# Shaping a nanobody against a bacterial toxin

The target, a bacterial toxin: MLKILTSPEAENDLDEIWWYIAQDNPDSADKLLDEIEETSRKLARFINMGRSRDELHPGLKSFPVGMYLIFYMPICGGIEIVRVLHGMMDIDSFF

The starting nanobody, numbered sequentially along its chain: EVQLVESGGGLVQPGGSLRLSCAASGRTFSIRLMAWYRQAPGKGRELVAGILRTGLPQYADSVKGRFTISRDNAKNTLYLQMNSLRPEDTAVYYCAAPTRLYRTGYRELADLFDYWGQGTLVTVSS

Backbone model:
Amino acid sequence: MLKILTSPEAENDLDEIWWYIAQDNPDSADKLLDEIEETSRKLARFINMGRSRDELHPGLKSFPVGMYLIFYMPICGGIEIVRVLHGMMDIDSFF
Amino acid sequence: EVQLVESGGGLVQPGGSLRLSCAASGRTFSIRLMAWYRQAPGKGRELVAGILRTGLPQYADSVKGRFTISRDNAKNTLYLQMNSLRPEDTAVYYCAAPTRLYRTGYRELADLFDYWGQGTLVTVSS
């Protein structure tokens, strides 16, 4: 079974993304989180789909979903979702 | 199971201030979001403010700049500081929390919330 672990920081990221959107449109917030989850399952199967982000941290990769980036790393048996950040953010400050 | 108990309601003059509290007990480590709702007579419930466990708040437009939501995770207590109160703020105020944040089939944000307190009445009147 492929593992997908979500870091505490990424869990907080997802909660904040959901909360910002759900205030105005709960269905859209849920849809985005579903897309992130579905994409995470693809990344666990095809780890090299994402862009290498070794400049931020060795082994780190990123992959876009809408206006957001999933940051992940390989682990034994799958991936870890490290952060989920808006593409307009100062990414370096989070690593 | 989570239990929510509000306190701090009362009668206050326009322009006055009031602080509401909500004590949470039970499986409180699972509460990732808490909110205040209010219901005026003959009206539906409306979101006043909500706050994530991370401390990120959101407010209804009608209360921005006047109300402040906060939570003390160590005490499992939610607060609402209400300043510059107006007669239209008169309502029963409810503390609420969901069991889950997302992946529900709900149509409105209020449907997310499974746990509700009994409410505390705030009356703003001369």

All structures and effects on binding described here are computed predictions, not measurements.

## The CDR loops and the target's helices

If you try L52->F and Y102->R in the binder, what outcome do you anticipate? A large decline in predicted binding. Binder L52 rests against target D15, E16 and W19, while Y102 covers target W18 and L33. The candidate cannot be placed reliably, so disruption of these largely hydrophobic contacts is only an inference.

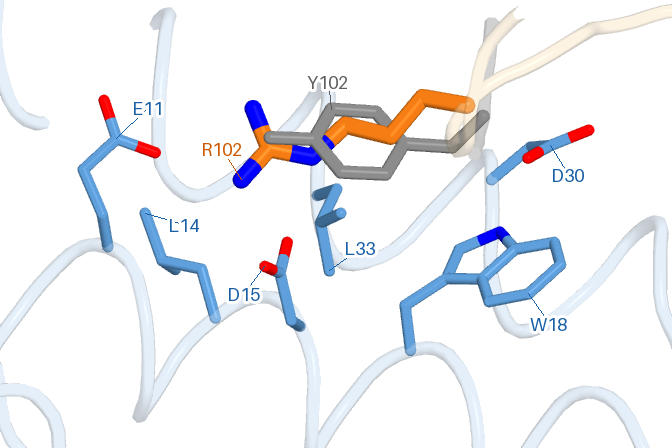
Y102->R near target W18, D30 and L33, with the old side chain gray, the new one orange and target residues blue. Here and below, any dashes link polar atoms that lie close in one sampled model; some don't hold up in repeat predictions, and the text doesn't count them.

Is the candidate with L52->R and Q58->S predicted to bind more tightly than the baseline, still the starting design? No, far less tightly. Both original residues touch target W19, and Q58 also meets target Q23. Arginine might seem suited to the acids nearby, but no dependable binding arrangement emerges.

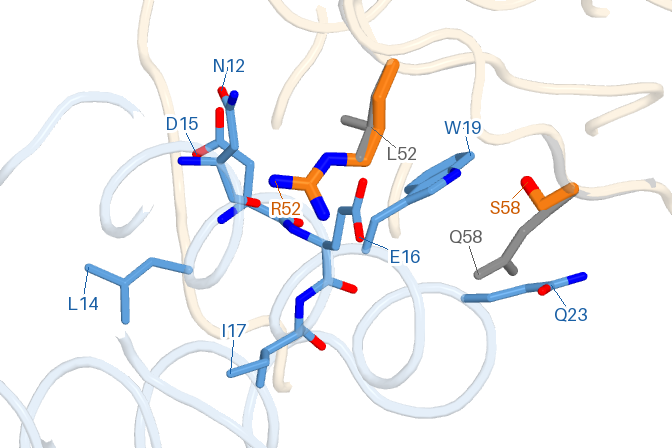
L52->R and Q58->S laid onto the earlier pose, near target D15, E16, W19 and Q23.

Would you keep or drop F29->S with L112->V? Keep it; predicted binding improves, and this becomes the baseline. Binder position 29 makes no lasting target contact either way, and V112 meets target W18 as the leucine does. Binder T104 and G105 gain hydrogen bonds to target D30, suggesting that CDR3 settles better, though neither change can be credited alone.

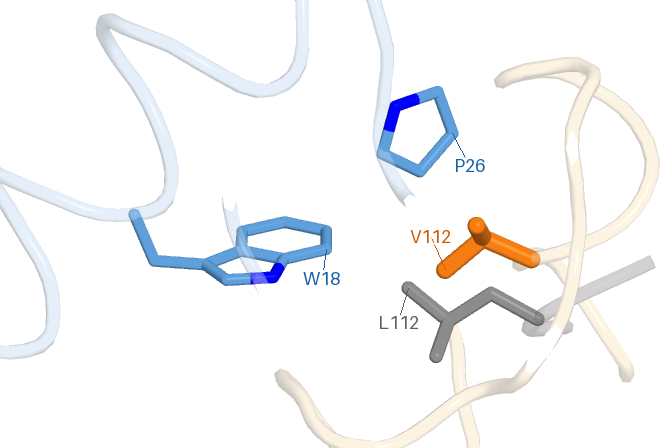
L112->V beside target W18 and P26.

Which ranks higher, the baseline or a candidate with G50->E, I51->V and R107->Y? The baseline is predicted to bind far more strongly. Its G50 and I51 graze target W19, and R107 brushes target N25 and P26. The candidate docks differently, with E50 pairing with target R41, Y107 against target L5 and V51 out of steady contact. Position 50 may lack room for a side chain in the original arrangement.

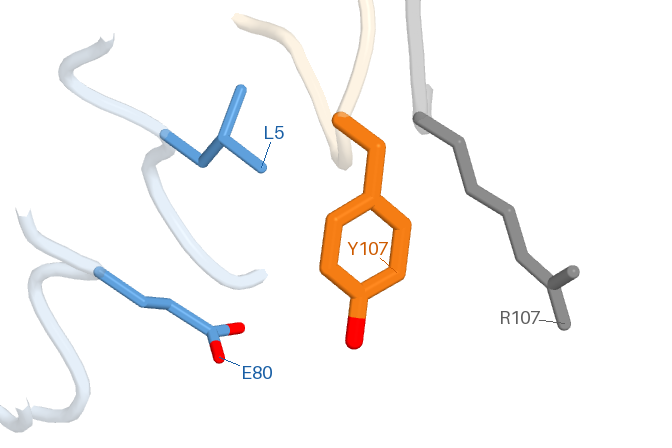
R107->Y near target L5 and E80, with the old binder laid onto the new pose.

## The target's tryptophans and flanking acids

What would you expect from G50->W together with R103->Y? A steep fall in predicted binding, with no trustworthy placement. Binder R103 forms salt bridges with target D34 and E37, which neutral tyrosine cannot make. Tryptophan at binder position 50 may also crowd target W19.

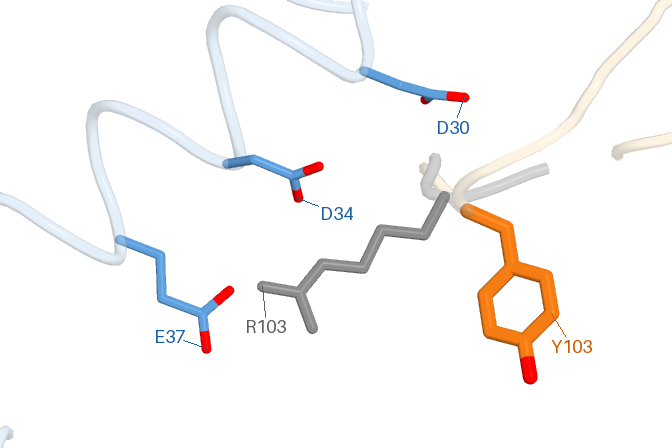
R103->Y near target D30, D34 and E37.

Do R32->Y, L33->V and L101->I tighten predicted binding? No, they loosen it greatly. Binder Y32 still touches target D15 but forfeits the salt bridge, while V33 stays against target W19. Binder L101 lies against target D15 and W18, whereas I101 only skims target D30. CDR2 also loses contacts, including T54's hydrogen bond to target E16, and gains elsewhere apparently fail to compensate.

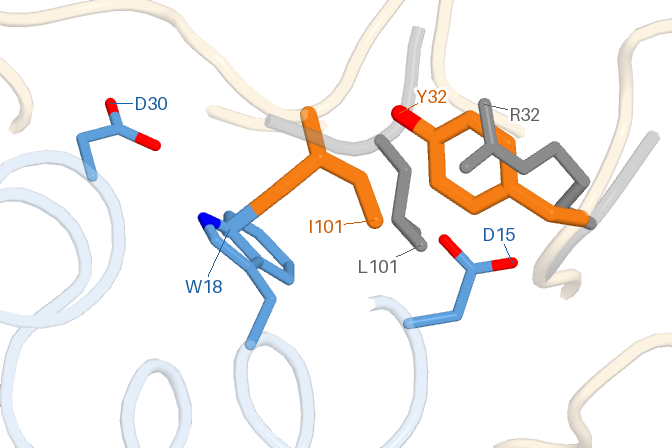
R32->Y and L101->I near target D15, W18 and D30.

Is R103->N with E108->Y one to keep? Drop it; predicted binding suffers. Binder N103 retains the backbone hydrogen bond to target D30 but loses the salt bridges to target D34 and E37. Binder position 108 hardly reaches target P26 in either form, so the lost positive charge is the likelier cause.

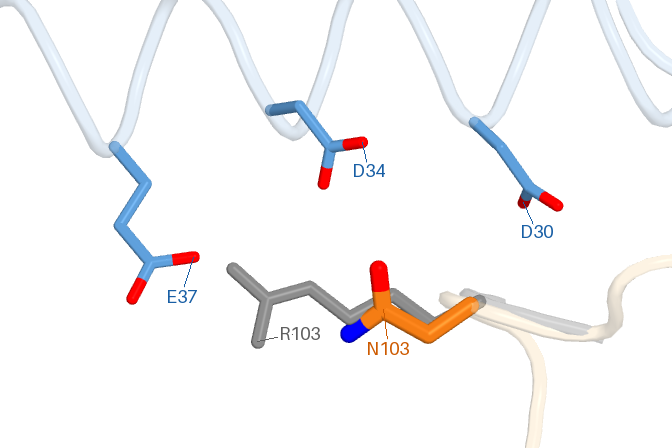
R103->N beside target D30, D34 and E37.

How does a candidate with G50->Y, L56->F and L109->V rank against the baseline? The baseline is predicted to be far stronger. Binder G50, L56 and L109 all border target W19, with L56 also meeting target E16 and L109 target Q23. Bulk at position 50 is again a suspect, but the candidate's placement is too uncertain to tell.

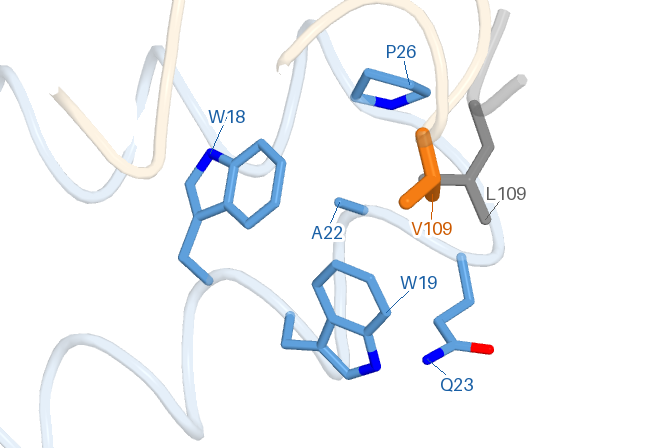
L109->V near target W18, W19, A22 and Q23.

If you introduce L52->Y, T54->R and L109->N, what happens? Predicted binding declines sharply, and no reliable complex emerges. Binder T54 touches target N12 and hydrogen-bonds to target E16, while both leucines flank target W19. Larger or more polar replacements plausibly spoil that fit.

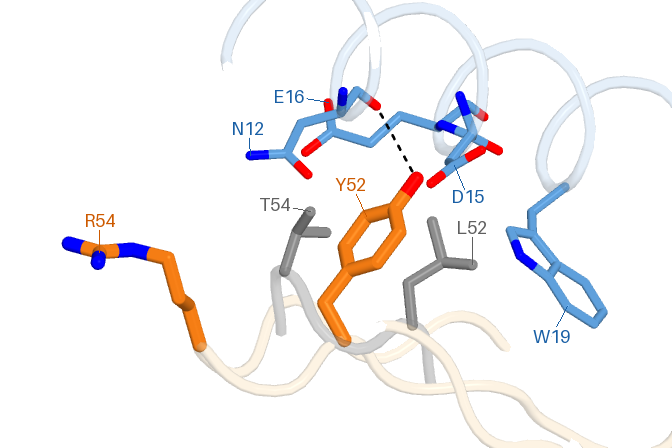
L52->Y and T54->R near target N12, D15, E16 and W19.

Does L101->R with G105->K bind more tightly than the baseline? No, it is predicted to bind less tightly. Binder R101 gives up the leucine's contacts with target D15 and W18, and K105 merely brushes target D27. The hydrogen bonds from binder positions 104 and 105 to target D30 disappear. A salt bridge gained between binder R32 and target E11 seems insufficient to offset this.

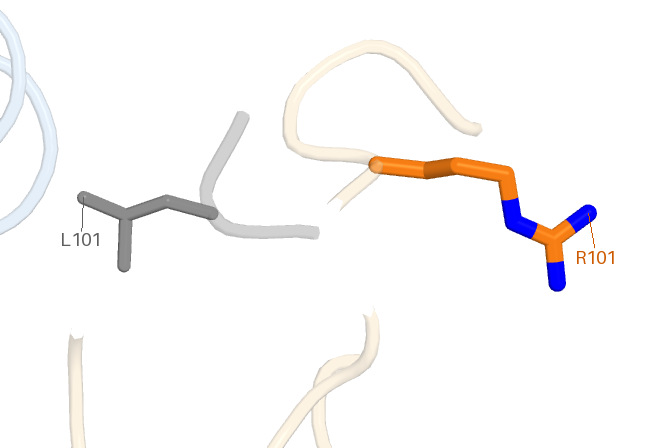
L101->R, with the old binder laid onto the new pose and no target residue close enough to draw.

Would you carry L52->G and G105->Y forward? Drop them; predicted binding suffers badly, and the candidate has no convincing placement. Glycine removes the side chain that meets target D15, E16 and W19, while tyrosine may distort the stretch of CDR3 that holds target D30.

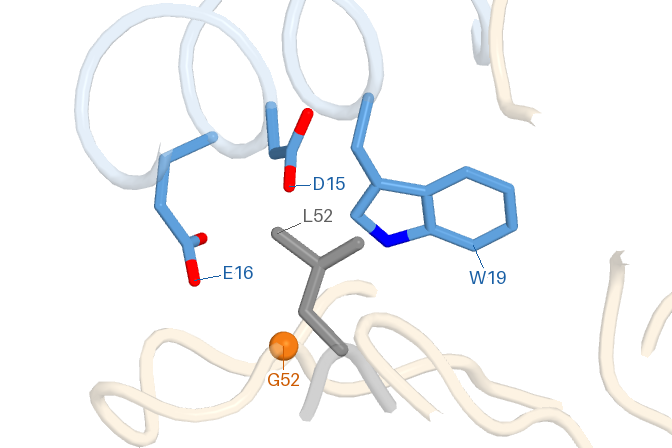
L52->G beside target D15, E16 and W19.

## The edges of the tryptophan patch

Which binds more strongly, the baseline or a candidate with R32->K, L56->F and Y102->W? The candidate is predicted to be stronger and becomes the baseline. Binder K32 preserves the salt bridge to target D15, and F56 covers target Y20 as well as E16 and W19. Where Y102 meets target W18 and L33, W102 spreads across target D30, L33, D34 and E37, hydrogen-bonding to D34. The larger side chains probably help by covering more surface, although no change is isolated.

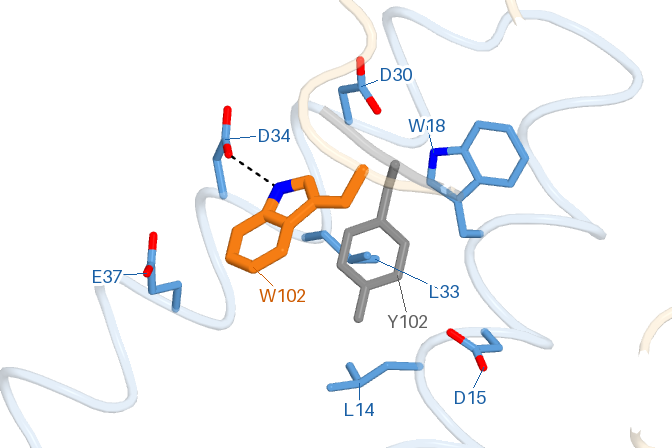
Y102->W near target W18, D30, L33, D34 and E37.

What outcome do you anticipate for Q58->E with Y106->V? Essentially no change in predicted binding, so the baseline stays. Binder E58 still lies against target W19 and Q23 but loses the hydrogen bond to Q23. Binder position 106 trades a backbone hydrogen bond with target D27 for contact with target P26, and framework L47 leaves target W19. These differences may be minor or may cancel.

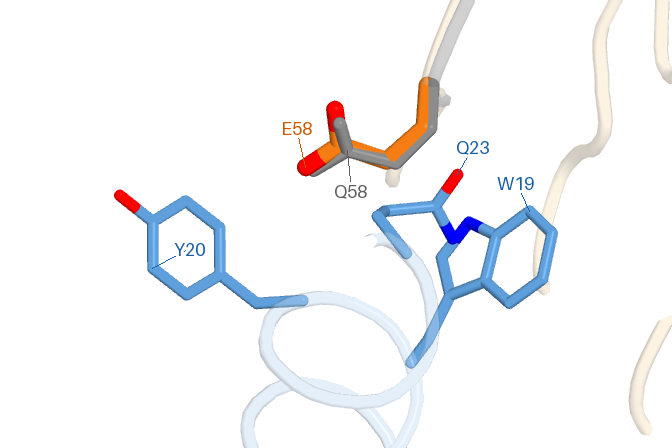
Q58->E beside target W19, Y20 and Q23.

Do F56->L and V112->L give tighter predicted binding? No, it is far weaker. Binder L56 loses target Y20 despite gaining a backbone hydrogen bond to target W19, and L112 keeps target W18 but loses P26. Binder W102 also shifts toward target W18, giving up contact with target D30 and the hydrogen bond to D34. Its fit may therefore depend on one or both reverted positions.

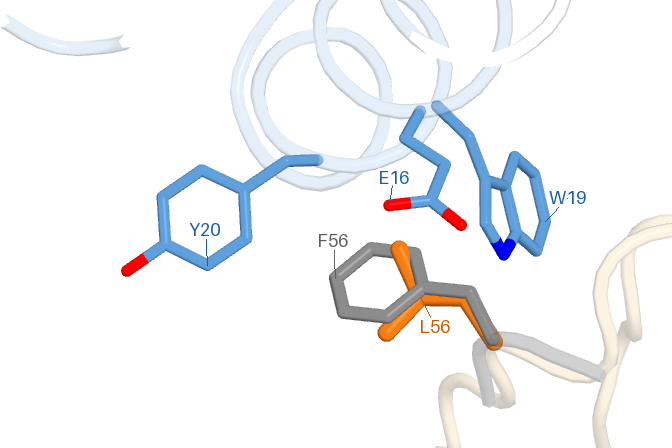
F56->L near target E16, W19 and Y20.

Would you keep or drop P57->A with Y106->A? Keep it; predicted binding improves, making this the baseline. Binder position 57 only grazes target W19 before and after. Binder A106 rests on target P26 in place of the backbone hydrogen bond to target D27, and Q58 loses its hydrogen bond to target Q23. These contacts do not clearly explain the gain.

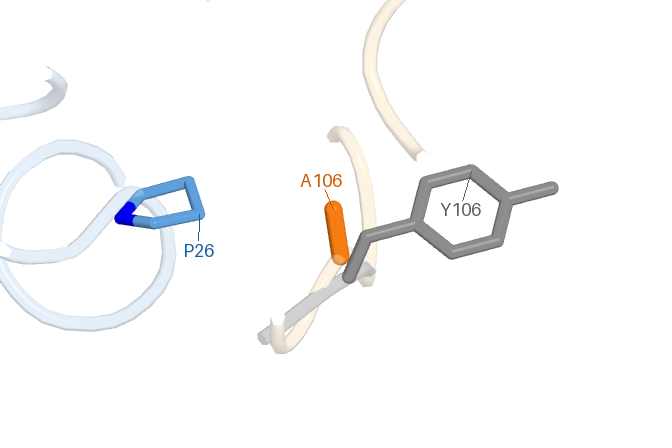
Y106->A beside target P26.

Where does a candidate with F56->R, G105->E and A106->L rank? The baseline is predicted to bind far more strongly. Binder R56 gains a salt bridge to target E16 but abandons target W19 and Y20. Binder E105 loses the backbone hydrogen bond to target D30 and brings a like charge near it, while L106 leaves target P26 and just skims D27. The new ion pair seems a poor exchange.

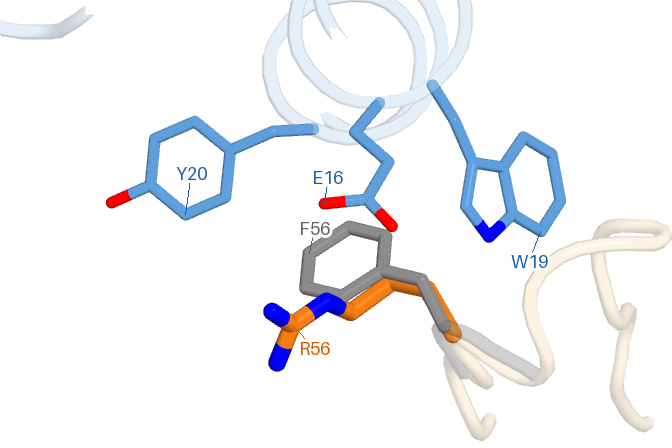
F56->R near target E16, W19 and Y20.

## The whole interface

The best design carries F29->S, R32->K, L56->F, P57->A, Y102->W, Y106->A and L112->V. It is predicted to bind far better than the start, with a confidently modelled interface.

Its sequence: EVQLVESGGGLVQPGGSLRLSCAASGRTSSIKLMAWYRQAPGKGRELVAGILRTGFAQYADSVKGRFTISRDNAKNTLYLQMNSLRPEDTAVYYCAAPTRLWRTGARELADVFDYWGQGTLVTVSS

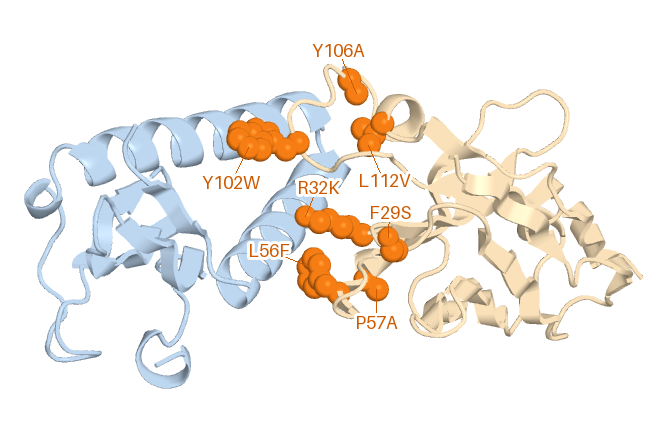
The final complex, with the target pale blue, the binder pale orange and side chains that differ from the start as orange spheres.

The predictions favor hydrophobic cover for target W18 and W19, with polar partners for the surrounding acids. Binder L33, L47, L52, F56 and L109 surround target W19, while L101 and V112 meet target W18. Aromatic side chains appear to suit binder positions 56 and 102, reaching target Y20 and the surface around target L33, respectively. Positive charges at binder 32 and 103 pair with target D15 and E37. Binder T54 hydrogen-bonds to target E16, and the backbone of binder 103 to 105, aided by T104's hydroxyl, holds target D30.

Because every candidate combines changes, rules for single positions remain inferences. Still, the predictions favor keeping glycine at binder 50 and 105 and leucine at 52, 101 and 109. They argue against removing the charge at 32 or 103, and against trading hydrophobic contacts for arginine simply because the target surface is acidic.